The target was a DUF1048 domain-containing protein from Actinomycetes, possibly just one domain of it, and the binder was a nanobody of 125 residues.

Target sequence: MFVTDMIEQKKHFKRYKARKEQLPKPYRKVMDAVERYFWNFASAKGDSVLRLLDDTLDLMEQAAADSTAIRDIVGDDPVEFAEELMRNYPETLWIDKERERLTKTINGIAGDHDDRGPAAR

Starting design: QVQLVESGGGSVQAGGSLRLSCAASGYTLFIYAMGWFRQAPGKEREGVAALNVDDGSTYYADSVKGRFTVSLDNAKNTVYLQMNSLKPEDTALYYCAATRVSIDDYLDPESYDYWGQGTQVTVSA

Predicted structure:
């Protein structure tokens, strides 16, 4: 990571935090909980996480403007809510990168996945 | 992952001073707040001093106001606690902590995700 990339990411994160502080408290608390969940899965480089945070914050800002009840935003499964948001940014997740690496490594050793007598060929 | 390492603890007589340091390493780019906490034997961990990394706002427990100062050196990713006019009741294991998300109460241990191992401060009468 170059120094200029780090400077830009710090400025971006500062702007994100300032926007989040403007949320009404219940929505800010939900945003904080979801953000805390994202950080558990974030890769060492955080630029994709910043885009995920921006999009999630956009959603919370709109919900706050519409006075949408918290349960109506997150549904009955808050983990699934967070993970649906993360699916739009698979490069943010170290586990998805490792899943892909495992698959590619095994397929390389065994041949592609068609090599087991697969229909794809 | 953020790793926090405290240093600067020790033994002093009442009225003395100590300066604690907390060096942050690892993935430090997106930190929102850092703080100092302490735990005396048989007591709950309590907030001592904290700061917002972006604007430098500081927060202090009433028991330490005017005696302790928290500060940050961004270039070194290091937070400090200057402790002056130390009292025997300041004796505790002092922890550095950090979080990436926003906080309502900067002195609430439940608001912090990353913790150091602690450094002992002992103040004799």
């Amino acid at each position: 990571m170059f120094v200029t990339d780090m400077i830009e990411q710090k400025k971006h994160f500062k702007r994100y935090k300032a926007r989040k502080e403007q949320l009404p408290k219940p929505y800010r608390k939900v945003m904080d909980a979801v953000e805390r969940y994202f950080w558990n899965f974030a890769s060492a480089k955080g630029d994709s996480v910043l885009r995920l945070l921006d999009d999630t914050l956009d959603l919370m800002e709109q919900a706050a403007a519409d006075s949408t009840a918290i349960r109506d935003i997150v549904g009955d499964d808050p983990v699934e809510f967070a993970e649906e948001l993360m699916r739009n940014y698979p490069e943010t997740l170290w586990i998805d990168k490792e899943r892909e690496r495992l698959t590619k490594t095994i397929n390389g050793i065994a041949g592609d996945h068609d090599d087991r007598g697969p229909a794809a060929r | 992952q953020v790793q926090l390492v405290e240093s600067g603890g020790g033994s002093v007589q009442a009225g003395g001073s100590l300066r604690l340091s907390c060096a942050a390493s690892g993935y430090t780019l997106f930190i929102y707040a850092m703080g100092w906490f302490r735990q005396a034997p048989g007591k709950e961990r309590e907030g001592v001093a904290a700061l917002n990394v972006d604007d430098g706002s500081t927060y202090y427990a009433d028991s330490v106001k005017g005696r302790f100062t928290v500060s940050l050196d961004n270039a070194k990713n290091t937070v400090y606690l200057q402790m002056n006019s130390l009292k025997p009741e300041d004796t505790a294991l002092y922890y550095c902590a950090a979080t990436r998300v926003s906080i309502d109460d900067y002195l609430d241990p439940e608001s912090y995700d990353y913790w150091g191992q602690g450094t002992q401060v002992t103040v004799s009468a």

How did this nanobody sit on the target? The prediction could not place it with any confidence. Every structure and outcome here was computed, and none was measured at the bench. Residues are numbered sequentially along each chain, without an antibody numbering scheme.

## F30V and N52E

The first design combined F30V in CDR1 with N52E in CDR2, and predicted binding was weaker. With no reliable pose before or after, contacts could not explain why, and neither change could be blamed alone.

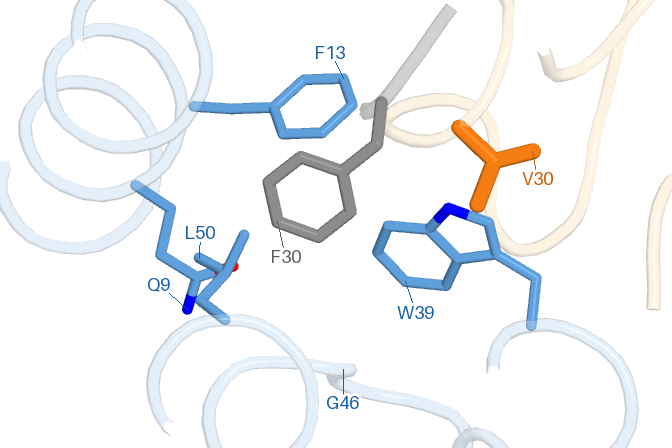
F30V is shown with the old side chain in gray, the new one in orange, and target residues Q9, F13, W39, G46 and L50 in blue. Dashes in these pictures mark polar contacts in a single prediction; the discussion ignores those that don't recur across predictions.

## D54E

D54E, in CDR2, was predicted to impair binding. Glutamate kept the negative charge on a longer side chain, but the pose remained too uncertain to interpret.

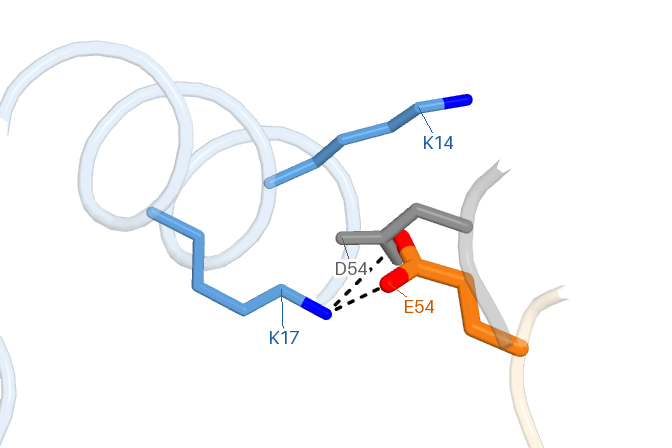
D54E is shown with target residues K14 and K17.

## D54W

D54W was expected to reduce affinity. A large aromatic ring replaced the small acid, again without a dependable pose, so the starting sequence remained the working design.

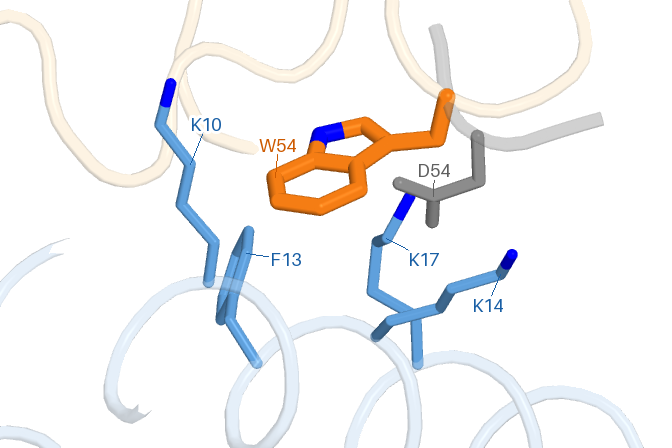
D54W is shown with target residues K10, F13, K14 and K17.

## L29Q

With L29Q, in CDR1, predicted binding was much stronger. The nanobody now had a credible pose, in which the glutamine lay against the target's M6 and K10 and hydrogen-bonded to its Q9. An amide can make a directional bond that leucine cannot, which may have helped settle the loop on this helix. This became the working design.

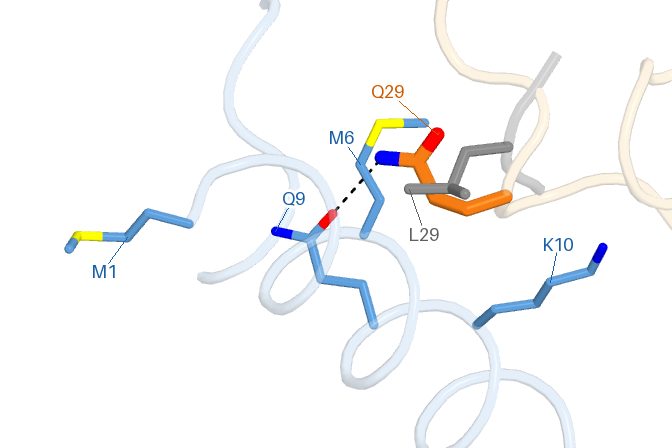
L29Q is shown with target residues M1, M6, Q9 and K10.

## Y32T and R100N

Together, Y32T in CDR1 and R100N in CDR3 were predicted to improve binding. The tyrosine had only rested against the target's K17, whereas threonine also hydrogen-bonded to it. Asparagine packed on the target's W39, as arginine had.

Elsewhere, the binder's Q1 gained a hydrogen bond to the backbone of target A42, while its I31 backbone and S102 lost theirs to target K17 and D32, respectively. This design could not divide the credit, and both changes were carried forward.

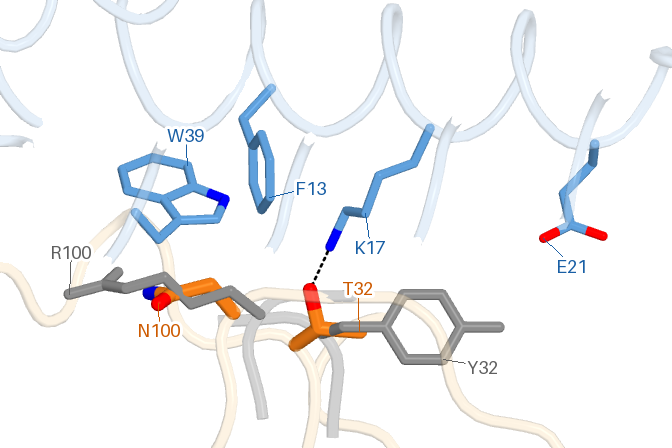
R100N and Y32T are shown with target residues F13, K17, E21 and W39.

## Q29I

Q29I, back in CDR1, was expected to reduce affinity. Isoleucine touched the target's M6 and Q9 but gave up the Q9 hydrogen bond and the K10 contact, and the binder's Q1 lost its bond too. New contacts from CDR3, V101 against target D32 and a salt bridge from D104 to target R28, apparently did not compensate.

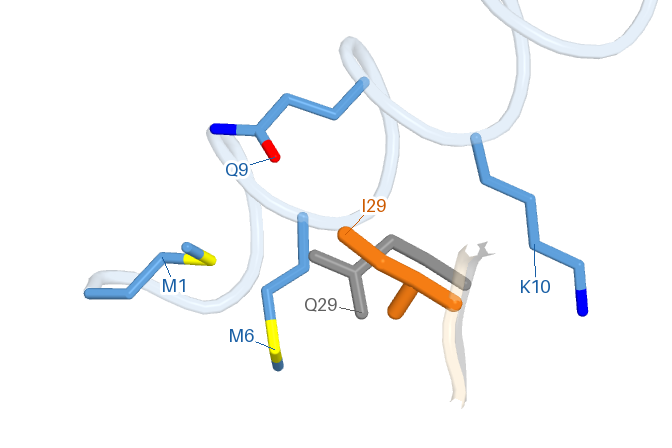
Q29I is shown with target residues M1, M6, Q9 and K10.

## S111R

S111R, in CDR3, left predicted binding about the same. The serine's backbone had hydrogen-bonded to the target's R36, which the arginine only grazed, and the binder's S102 lost a hydrogen bond to target K20. Neither bond seemed essential. The working design kept its serine.

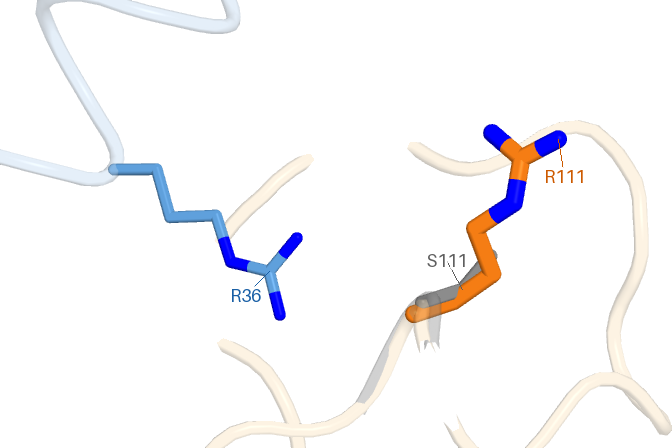
S111R is shown with target residue R36.

## D54Y

D54Y was predicted to impair binding severely. In the working design, this CDR2 aspartate formed a salt bridge with the target's K17. With neutral, bulky tyrosine, the nanobody could no longer be placed reliably, suggesting that the charge pair helped anchor it.

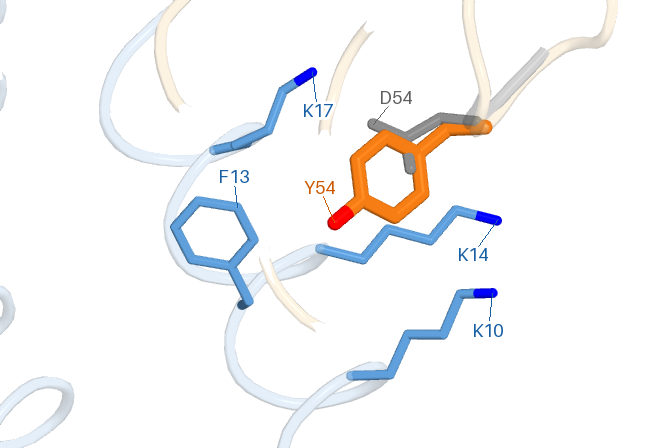
D54Y is shown with target residues K10, F13, K14 and K17.

## S102K

Predicted affinity hardly moved with S102K, in CDR3. Serine's hydrogen bond to the target's K20 gave way to packing and a salt bridge with its E21, and the binder's V101 picked up target D32. Perhaps one polar contact simply paid for another. The change was not kept.

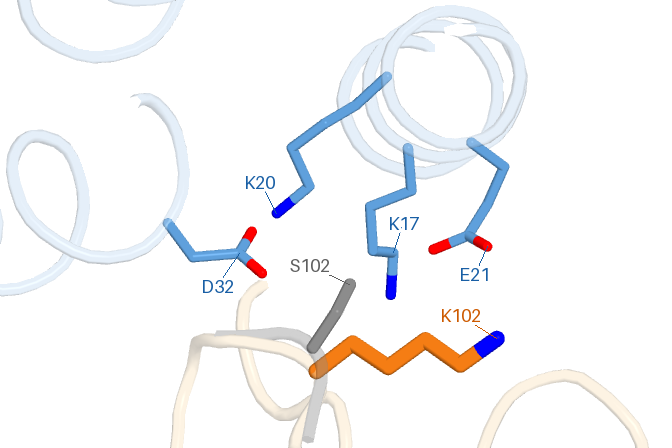
S102K is shown with target residues K17, K20, E21 and D32.

## Q29T

Predicted binding was weaker with Q29T. Of glutamine's partners on the target, M6, Q9 and K10, threonine kept only K10. The binder's Q1 also lost its hydrogen bond, although its V101 gained target D32. Polarity alone seemed insufficient here, probably because threonine was too short to reach Q9.

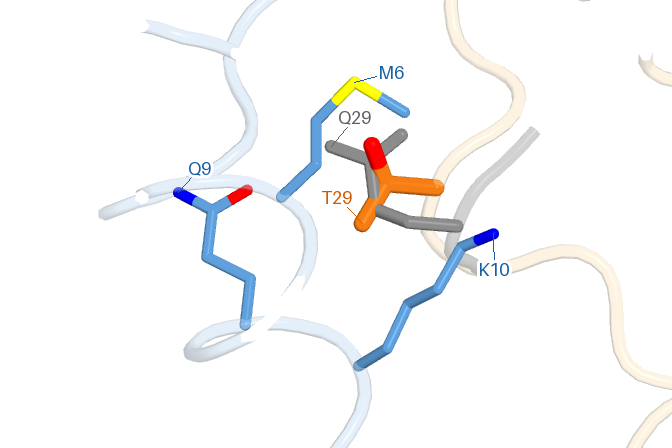
Q29T is shown with target residues M6, Q9 and K10.

## V101E

V101E, in CDR3, was expected to reduce affinity sharply. Valine had packed against the target's E35 and R36. Glutamate kept R36 and formed a salt bridge with it, but lost E35, while the binder's D104 lost its salt bridge to target K29. An acid may have fitted poorly beside E35, however attractive the neighboring arginine looked.

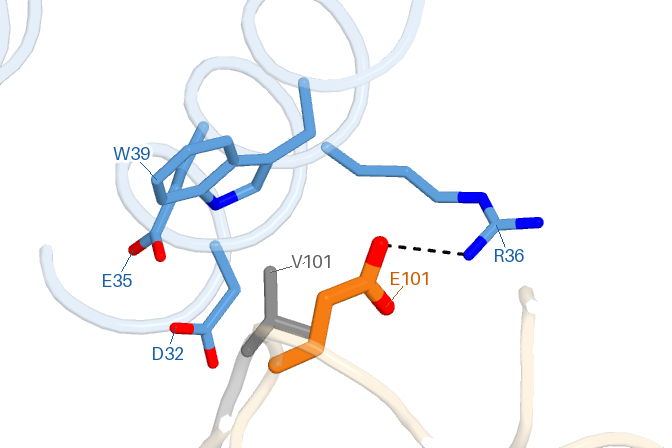
V101E is shown with target residues D32, E35, R36 and W39.

## T99I

T99I, also in CDR3, was expected to enhance affinity. Threonine had only brushed the target's R36, whereas isoleucine packed against it. Arginine has a hydrocarbon stem beneath its charged tip, and a larger nonpolar neighbor plausibly covered it better. Although the binder's S102 lost its bond to target K20, this became the working design.

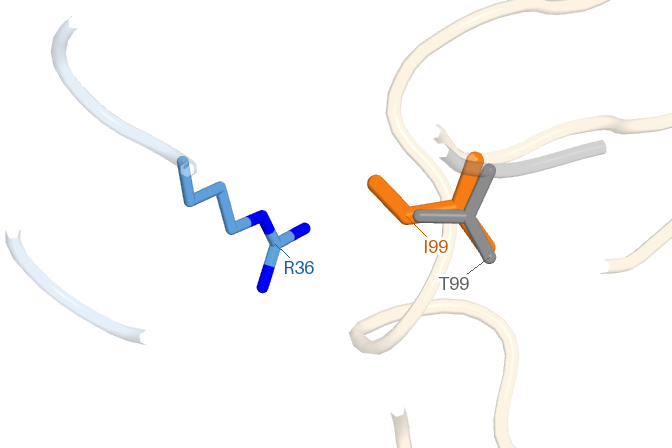
T99I is shown with target residue R36.

## V101Y

With V101Y, predicted binding was much weaker. Tyrosine packed on the target's R36 and hydrogen-bonded to it, but valine's contact with target E35 disappeared, as did the packing of the binder's I99 on R36. Like glutamate, it gained a polar bond and lost E35, suggesting that this spot suited a compact, nonpolar side chain.

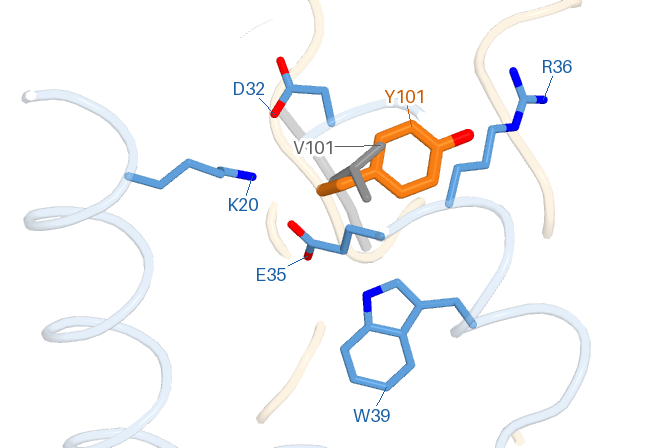
V101Y is shown with target residues K20, D32, E35, R36 and W39.

## D54N

D54N, in CDR2, was predicted to impair binding greatly. Asparagine has nearly the shape of aspartate, yet it could only hydrogen-bond to the target's K17 where there had been a salt bridge. That pointed to charge. Since glutamate had also fared worse, admittedly without a reliable pose, length may have mattered too.

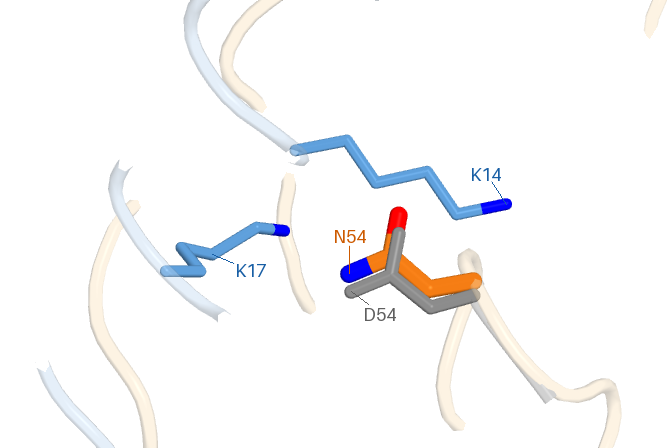
D54N is shown with target residues K14 and K17.

## D113T

For D113T, in CDR3, the expected result was a large drop in affinity. Aspartate had both packed against the target's R36 and formed a salt bridge with it. Threonine made only glancing contact with target R36 and N40, so the arginine had probably lost an important charge partner.

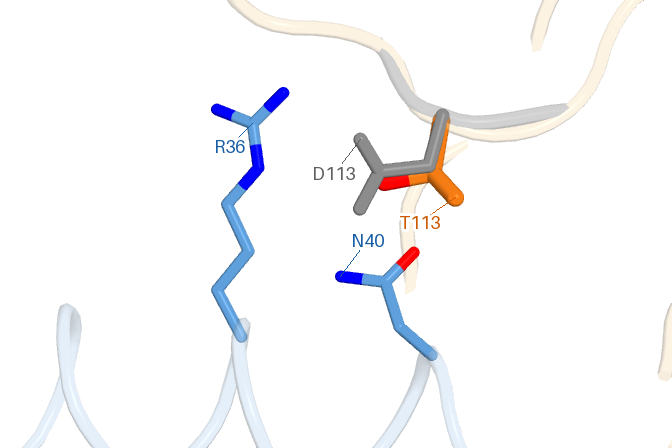
D113T is shown with target residues R36 and N40.

## I31L and S102I

Pairing I31L in CDR1 with S102I in CDR3 left predicted binding essentially unchanged. Leucine skimmed the target's F13 and K17, where isoleucine had skimmed K17 alone. At position 102, faint contacts with target K20 and D32 became packing on K17, K20 and E21. The binder's D54 also gained target K14, while its I99 lost R36. The extra contact brought no net predicted benefit, and neither change was kept.

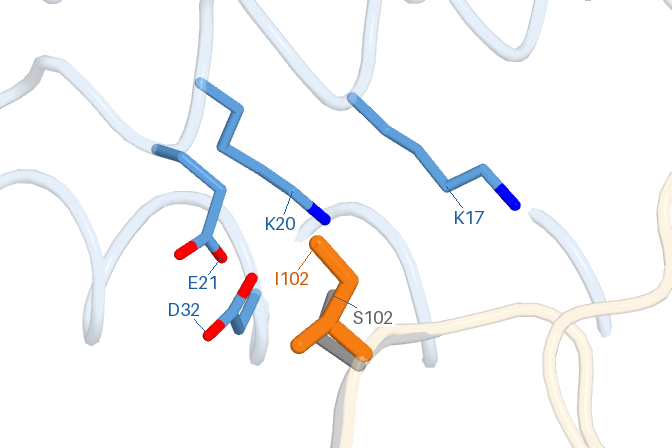
S102I is shown with target residues K17, K20, E21 and D32.

## T32Y

T32Y restored the original CDR1 tyrosine, and predicted binding was far weaker. The ring packed against the target's K17, but threonine's hydrogen bond to it was gone. This isolated one half of the earlier paired change and suggested that a small, well-placed hydroxyl mattered here. It left the value of R100N open.

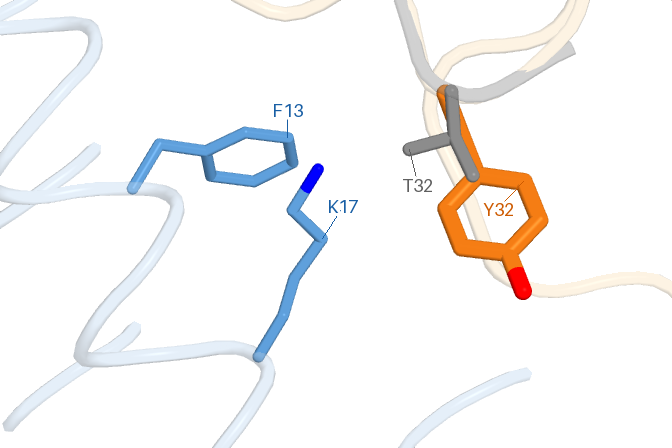
T32Y is shown with target residues F13 and K17.

## Q29L and N100L

Q29L in CDR1 and N100L in CDR3 were together expected to reduce affinity substantially. Leucine at 29 kept only the target's M6, losing K10 and the bond to Q9. Leucine at 100 packed on target W39, as asparagine had. The binder's Y27 also gained W39, while its I99 lost R36. Losing the glutamine was a likely cause, given the other designs at 29, but N100L was never tested alone.

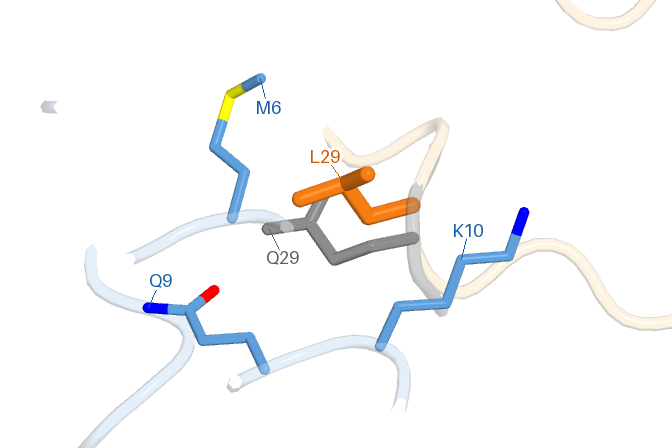
Q29L is shown with target residues M6, Q9 and K10.

## What the target wants

The best design overall carried L29Q, Y32T, T99I and R100N. Its predicted binding was much stronger than the start's, with moderate confidence in the modelled interface.

Final design: QVQLVESGGGSVQAGGSLRLSCAASGYTQFITAMGWFRQAPGKEREGVAALNVDDGSTYYADSVKGRFTVSLDNAKNTVYLQMNSLKPEDTALYYCAAINVSIDDYLDPESYDYWGQGTQVTVSA

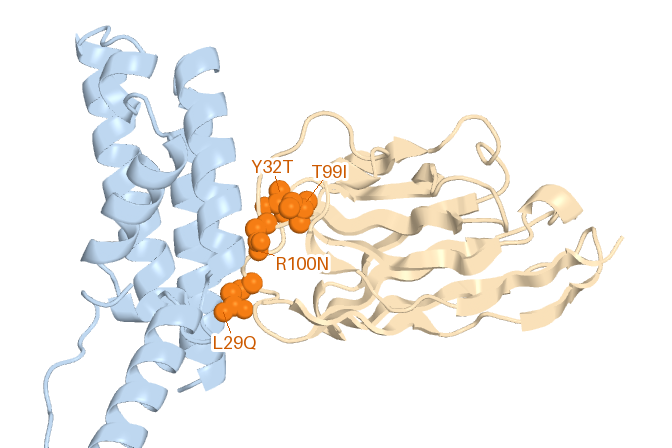
The whole final complex is shown with the target in pale blue, the binder in pale orange, and side chains that differ from the start as orange spheres.

In this model, CDR1 and CDR2 met the target's first helix. There the predictions favored glutamine at binder position 29, long and polar enough to bond with target Q9, and a small hydroxyl at 32 with a short acid at 54, both engaging target K17. The binder's F30 lay against target Q9, F13, W39, G46 and L50, and its Y27 packed on target A44 and bonded to its backbone, though neither was changed alone.

CDR3 gathered around the target's R36. The predictions favored isoleucine at binder position 99, compact valine at 101 and aspartate at 113, surrounding the arginine with nonpolar packing and an opposite charge. The binder's E110 added a backbone hydrogen bond to R36, its N100 rested on target W39, and its D104 paired with target K29. Positions 102 and 111 tolerated the changes tried, without gain.

The predictions argued against removing the acids at binder positions 54 and 113, putting a nonpolar or short side chain at 29, tyrosine at 32, or an acid or large ring at 101. New contacts were not enough in themselves: the favored design paired the target's Q9, K17 and R36 with side chains of suitable size and chemistry.